A methionine on one strand of the target lies among the greasy side chains of a small helical binder, at one end of a site that runs across short helices to a loop bearing a histidine. The target is a 3-hydroxyacyl-ACP dehydratase from Actinomycetes.

Target sequence: MTPRCAPLADLVELVEADDSSAVSTAKVDPGDPVFTGHFPGFPVLPGVYVVELVGQTVRAALGEGRRPELAAMDRCRFLSPVAPGDELRIEAKFSWAGPELRCTAKINTGRGPAADLRLRYRFEENR

Starting binder sequence: MSEIEKLIEKYEKVKEEFIKKGKTDLAGFAADTIFFLKYNKNEELKQSAKPLLEKYAKVLEKELN

In silico complex, binder last:
């Protein structure tokens, strides 16, 4: 099995969810290939991985087997780096505007606030 | 030009346009992605992430229209 970056693997564990919110966690494996061979002295998780983890949370909470597709990125603030071995806690709130799911997500680690995101999704129709 | 280099160019353009529009957080996302693509030495990882990054680039390009 080839190693994968976080955007290609389901890493989140759903802690709780309802129609309007979800909480999940994701542990960043210190051995994740994303940290291999670069970032001398400062290995950090790329921001695209953090965005993908929110997508995985949306999928777990609301997807019912469907994959959410990112339709818009309304806000993307990275407040602090996510390091190898960190555990992310992802707190998402959902609202619908017609066919689009609006998601606000606050991501924290043991180091404090890591990201504040506002994303919009549409779910694939082929179920 | 390699496919990764083409993707870097795409994100460079998007970043500069968001800077011009004062959308610094979206420019920051693009900059972070450029850093990953330029400096991560794991080419297999970058190739596997390419489809996702192309989708995100399209989302960002739509925001500029």

Every structure and binding outcome here comes from computer prediction, not from experiment. The binder meets the target mainly through its second and third helices and the loop between them. Edits always name binder residues, and each mutant is built on, and compared with, the best design so far.

The first mutant combines N40T and A49V. Loop residue N40 hydrogen-bonds to the backbone of the target's V34, while A49 grazes the target's C5. The pair is predicted to be tolerated, with no real change, and is not kept. Threonine loses the bond and valine packs against the target's P7, so loss and gain may cancel.

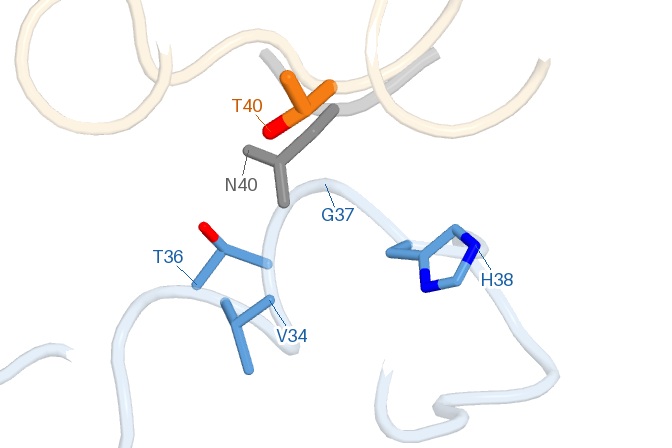
N40T near the target's V34 and G37, with the old side chain gray, the new one orange and target residues blue. Dashes in these pictures mark polar contacts in a single prediction; only those that persist from model to model count as bonds in the text.

N40F alone replaces the same hydrogen-bonding asparagine. It is predicted to be damaging. The ring lies against the target's V34, G37 and H38, but that packing apparently does not repay burying a bulky nonpolar group beside exposed backbone.

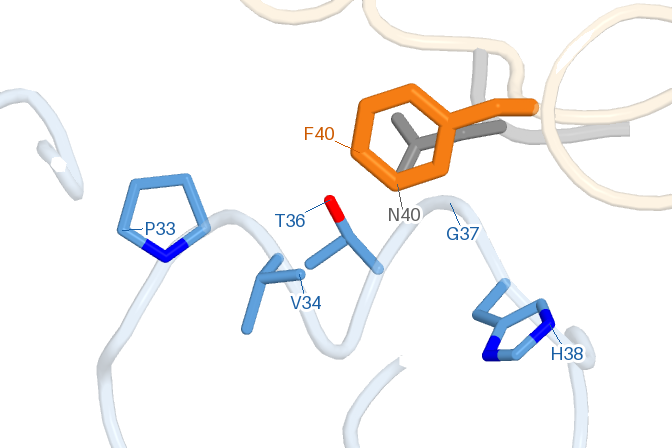
N40F beside the target's V34, G37 and H38.

Next come F29L and K41I. F29 sits among the target's V48, V51, M73, C76 and F78, and K41 rests on the target's H38. The prediction is that they are tolerated, without gain. Isoleucine barely reaches the target, while leucine loses V51 but keeps most of the hydrophobic patch, which may suffice.

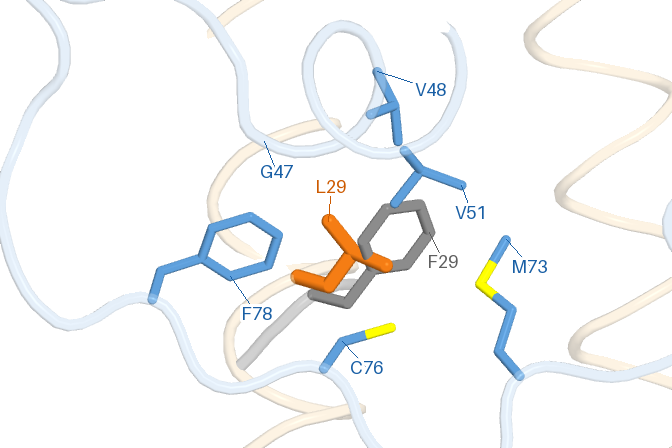
F29L among the target's V48, V51, M73, C76 and F78.

L45V and Y56F both trim the third helix. L45 touches the target's C5 and V34; Y56 packs on the target's V48, V51 and L70 and hydrogen-bonds to its E52. This mutant is also predicted to be tolerated, and is set aside. Valine contacts the target's P33 and V34, and phenylalanine keeps the ring's packing, suggesting that the hydroxyl is dispensable.

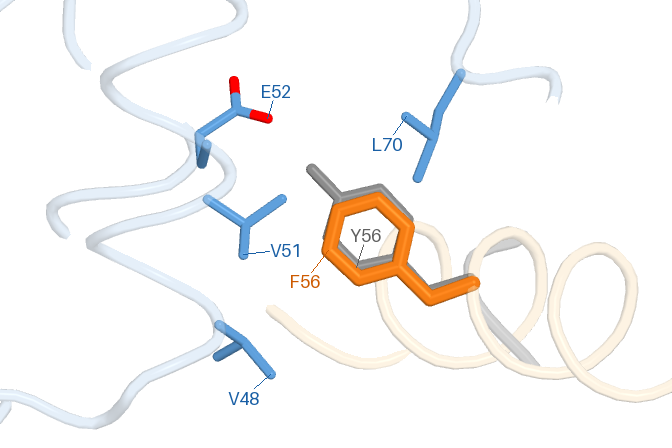
Y56F with the target's V48, V51, E52 and L70.

E63Q changes a glutamate that lies near another negative charge, the target's D74. The edit is predicted to be advantageous and is carried forward. Glutamine packs against the target's A72 and M73 and hydrogen-bonds to the M73 backbone. The amide probably relieves repulsion while offering a donor to the strand.

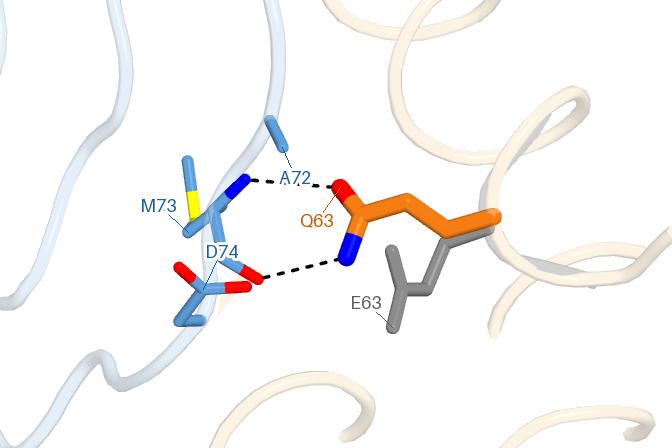
E63Q beside the target's A72, M73 and D74.

F35N and Y39G remove aromatic rings from the second helix. F35 packs on the target's F39, while the binder's Y39 only brushes that loop. Predicted binding hardly moves, so the edits are tolerated but not adopted. Neither new residue makes much contact, which suggests that these rings contribute little here.

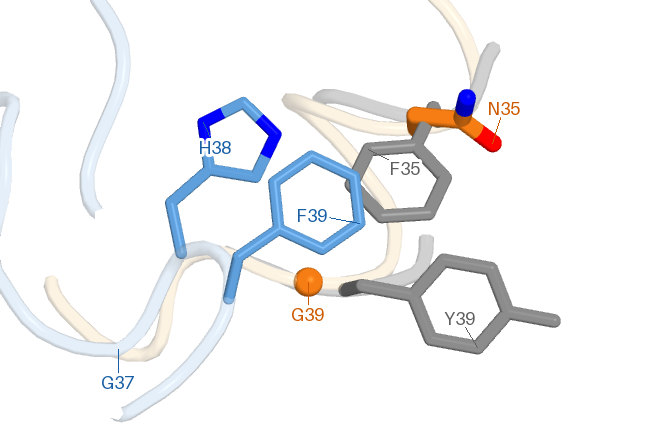
F35N and Y39G near the target's G37, H38 and F39.

S2T alters a residue with no stable target contact. It is predicted to be tolerated and is dropped. Threonine stays clear of the interface too, the likely reason nothing changes.

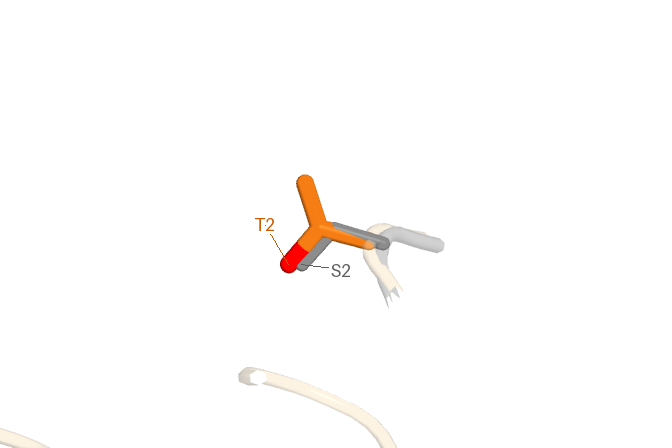
S2T, with no target residue close enough to draw.

D25A is paired with Y39I. D25 packs on the target's C76 and hydrogen-bonds to its backbone, and Y39 skims the target's G37 and F39. Together they are predicted to be damaging. Isoleucine gains packing on the target's F39, but alanine cannot make the bond. That loss is a plausible cause, though neither edit is tested alone.

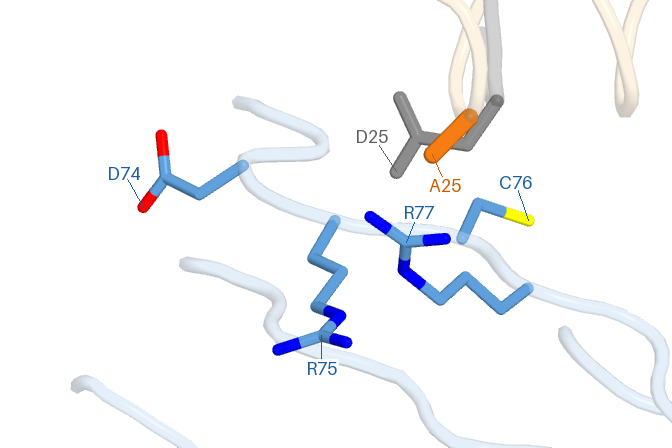
D25A beside the target's C76 and R77.

The next mutant carries F36H and S48W. F36 rests on the target's P46, and S48 scarcely touches the target's C5 and P7. The combination is predicted to be advantageous, and both edits join the best design so far. Histidine packs on the target's V34, P46 and Y49 and hydrogen-bonds to Y49, while tryptophan makes only glancing contact. Nearby, the binder's D32 gains a hydrogen bond to the target's H38, although N40 loses its bond to V34. The new polar contacts may explain the gain, but the credit belongs to the pair.

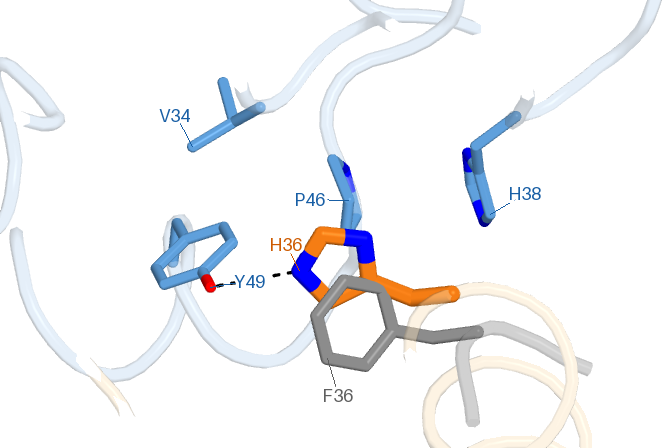
F36H among the target's V34, H38, P46 and Y49.

H36F with A49I restores the original ring at 36. H36 bonds to the target's Y49, which A49 barely reaches. A damaging effect is predicted. Isoleucine packs on Y49, but phenylalanine cannot hydrogen-bond to it, and the binder's D32 loses the target's H38. Histidine may therefore support polar contacts beyond its own.

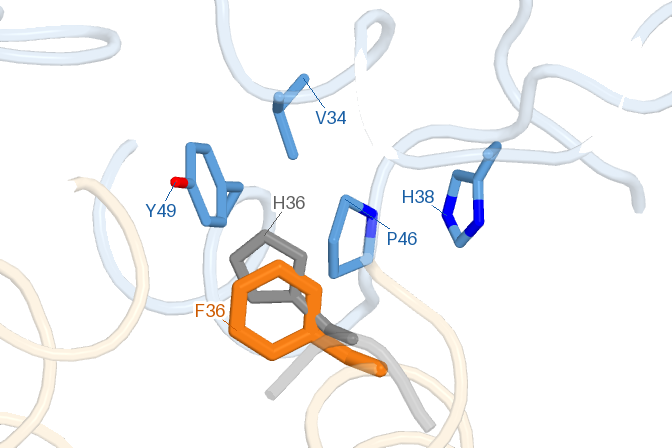
H36F with the target's V34, H38, P46 and Y49.

F35M and Q63N follow. F35 lies on the target's F39 and P40; Q63 packs on the target's A72 and M73 and bonds to the M73 backbone. These edits are predicted to be damaging. Methionine keeps only F39, and the shorter asparagine keeps the bond without the packing. Since position 35 accepted asparagine earlier, reach at 63 may be what is missed.

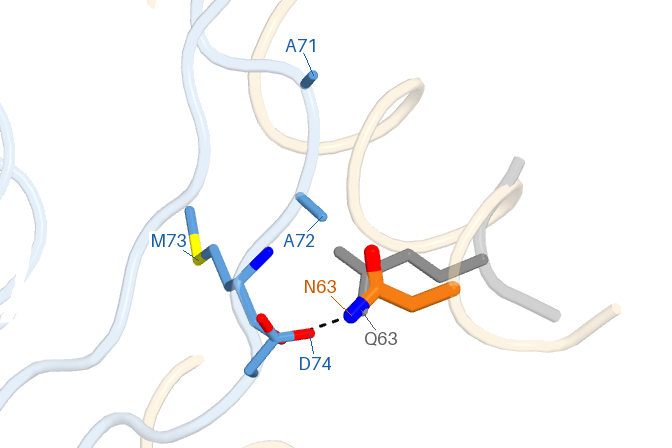
Q63N beside the target's A72 and M73.

H36F returns, now with N40E. H36 bonds to the target's Y49, and N40 by now bonds to the backbone of the target's P33 and T36. The prediction is severely damaging. Phenylalanine retains only the target's P46, glutamate barely touches the loop, and the bond from D32 to the target's H38 disappears. A carboxylate cannot donate to backbone carbonyls, which probably compounds the loss.

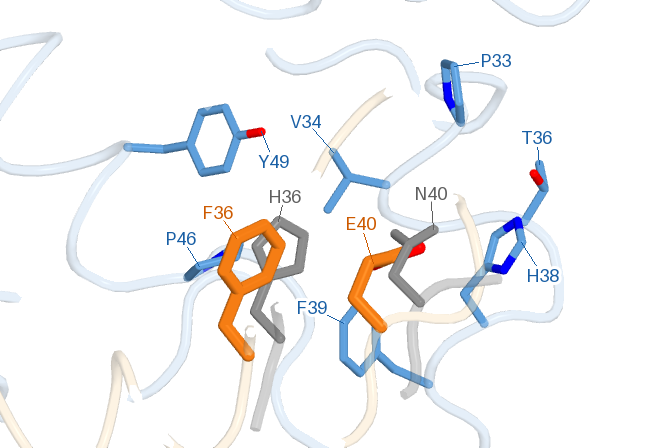
H36F and N40E near the target's P33, T36, H38, P46 and Y49.

Another mutant joins H36F to L45M, replacing the partner of the target's Y49 and a leucine packed on the target's P33 and V34. It too is predicted to be severely damaging. Methionine holds only V34, and the bonds to the target's Y49 and H38 vanish again. Their repeated loss points to H36F, though its partner edits may affect the size of the penalty.

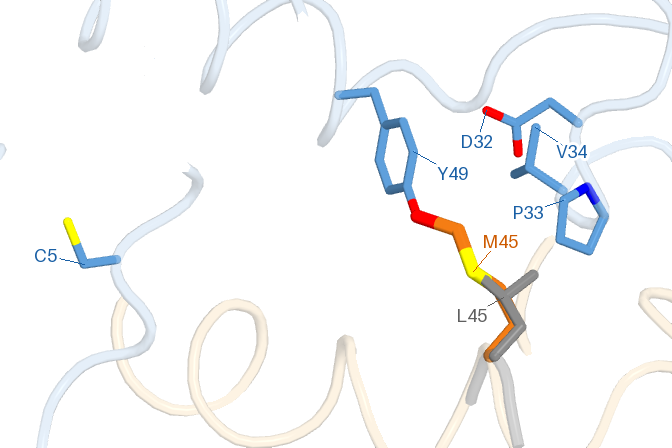
L45M beside the target's P33 and V34.

D32S and Q63F act at separate parts of the site. D32 bonds to the target's H38 and G47 backbone, and Q63 to the target's M73 backbone. The pair is predicted to be strongly damaging. Serine keeps G47 but loses H38, and phenylalanine barely touches the strand. Either lost hydrogen bond could be responsible.

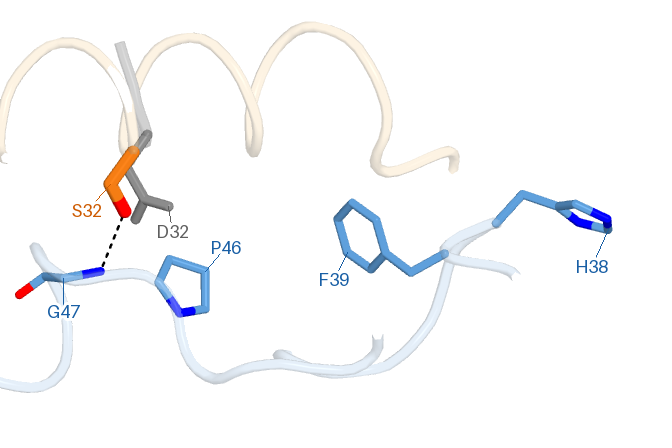
D32S near the target's H38 and G47.

Y39G and Y56F are now tried together. Y39 grazes the target's T36 and G37, while Y56 packs on the target's V51, L70 and M73 and bonds to its E52. The result is predicted to be advantageous, and both edits are kept. Glycine adds no contact; phenylalanine gives up the bond and adds the target's V48, perhaps settling better into the nonpolar patch. Each edit appeared earlier in a neutral pair, so the benefit may depend on context.

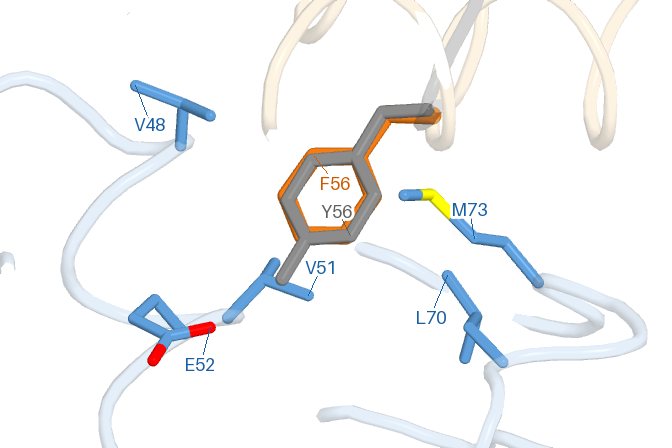
Y56F among the target's V48, V51, E52, L70 and M73.

F29K comes with N42G. F29 fills the patch around the target's V48, M73 and F78, whereas N42 just brushes the target's P33. This mutant is predicted to be severely damaging. No reliable bound arrangement emerges, so new contacts cannot be read. Burying a charge where phenylalanine and leucine both fit is the likeliest explanation.

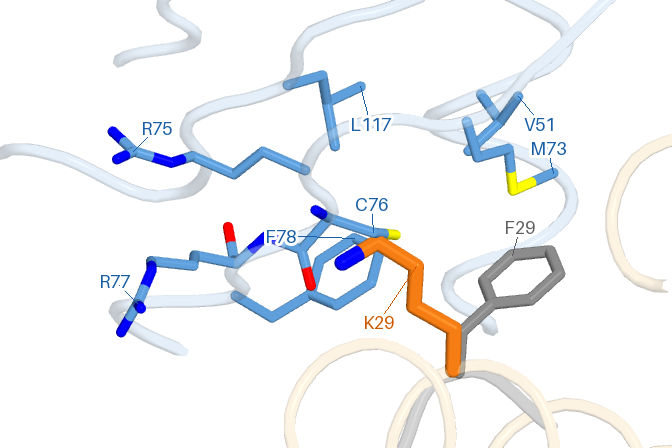
F29K, laid onto the earlier design's pose, near the target's V51, M73, C76 and F78.

L45V and W48E change the third helix, where L45 contacts the target's P33 and V34, and W48 now lies on the target's T2 and R4. They are predicted to be tolerated, with no advance, and are not retained. Valine keeps both contacts and adds the target's C5, whose backbone glutamate bonds to. Tryptophan thus seems replaceable.

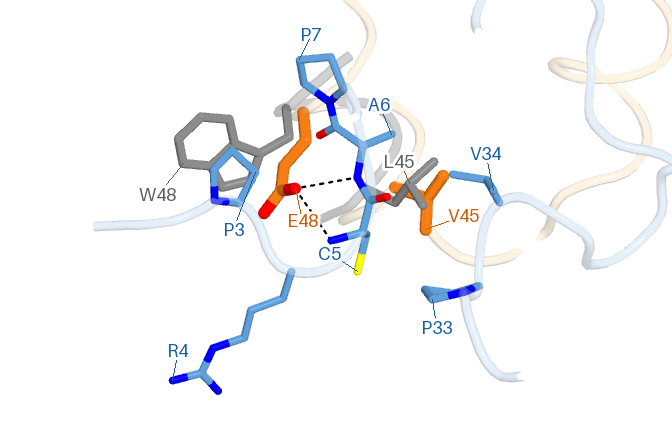
W48E and L45V near the target's R4, C5, P33 and V34.

K55N replaces a lysine that forms a salt bridge with the target's E69. The prediction leaves binding about level, so the edit is tolerated but not taken up. Asparagine makes no lasting contact; the bridge probably adds little, as is common for charge pairs exposed to water.

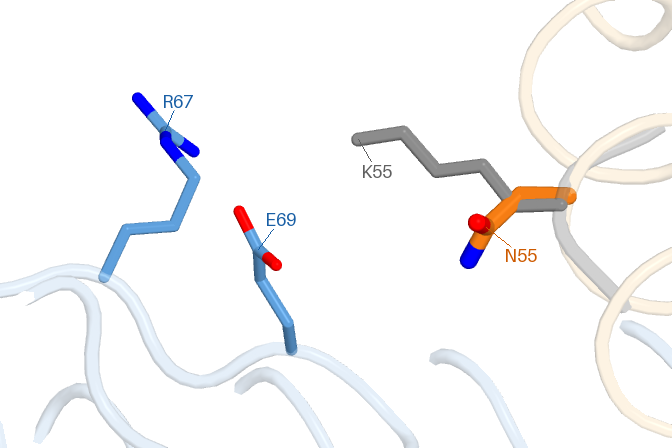
K55N near the target's R67 and E69.

F35R and N40T replace a ring on the target's F39 and the amide bonded to the target's P33 and T36 backbone. They are predicted to be damaging. Arginine still packs on F39, but threonine loses the bonds, and the binder's D32, H36 and L45 each shed some packing. N40T was tolerated in an earlier pair, so either arginine or the loop's changed contacts may explain the difference.

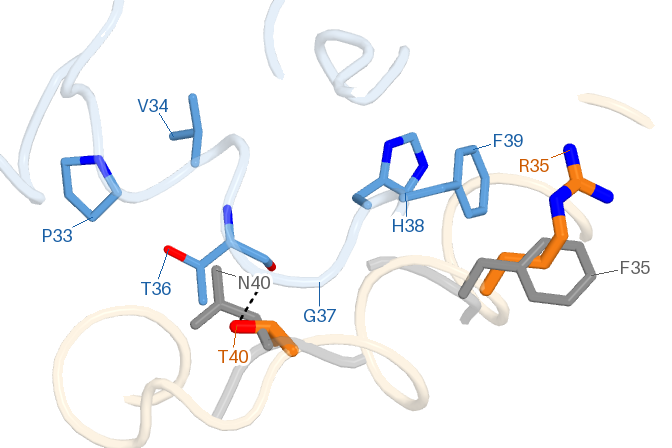
N40T and F35R near the target's P33, T36, G37 and F39.

The best design overall carries F36H, Y39G, S48W, Y56F and E63Q. It is predicted to bind far better than the start, with a confidently modelled interface.

Final binder sequence: MSEIEKLIEKYEKVKEEFIKKGKTDLAGFAADTIFHLKGNKNEELKQWAKPLLEKFAKVLEKQLN

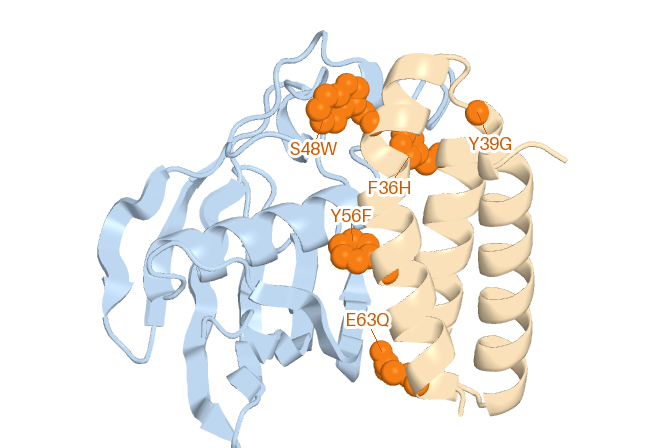
The final complex, with the target pale blue, the binder pale orange and side chains that differ from the start as orange spheres.

The predictions favor a hydrophobic center on this target: phenylalanine or leucine at binder position 29 and an aromatic ring at 56, covering the target's V48, V51 and M73, with L26, L53, V59 and L60 packed around them. At the edges they favor well-placed polar groups: histidine at 36 for the target's Y49, aspartate at 32 for its H38, asparagine at 40 for its loop backbone, aspartate at 25 for the C76 backbone and glutamine at 63 for the M73 backbone. Much of that evidence comes from paired edits. Positions 39, 48 and 55 appear more forgiving. The predictions argue against a charge at 29, an acid beside the target's D74, and phenylalanine in place of the hydrogen-bonding residues at 36, 40 or 63.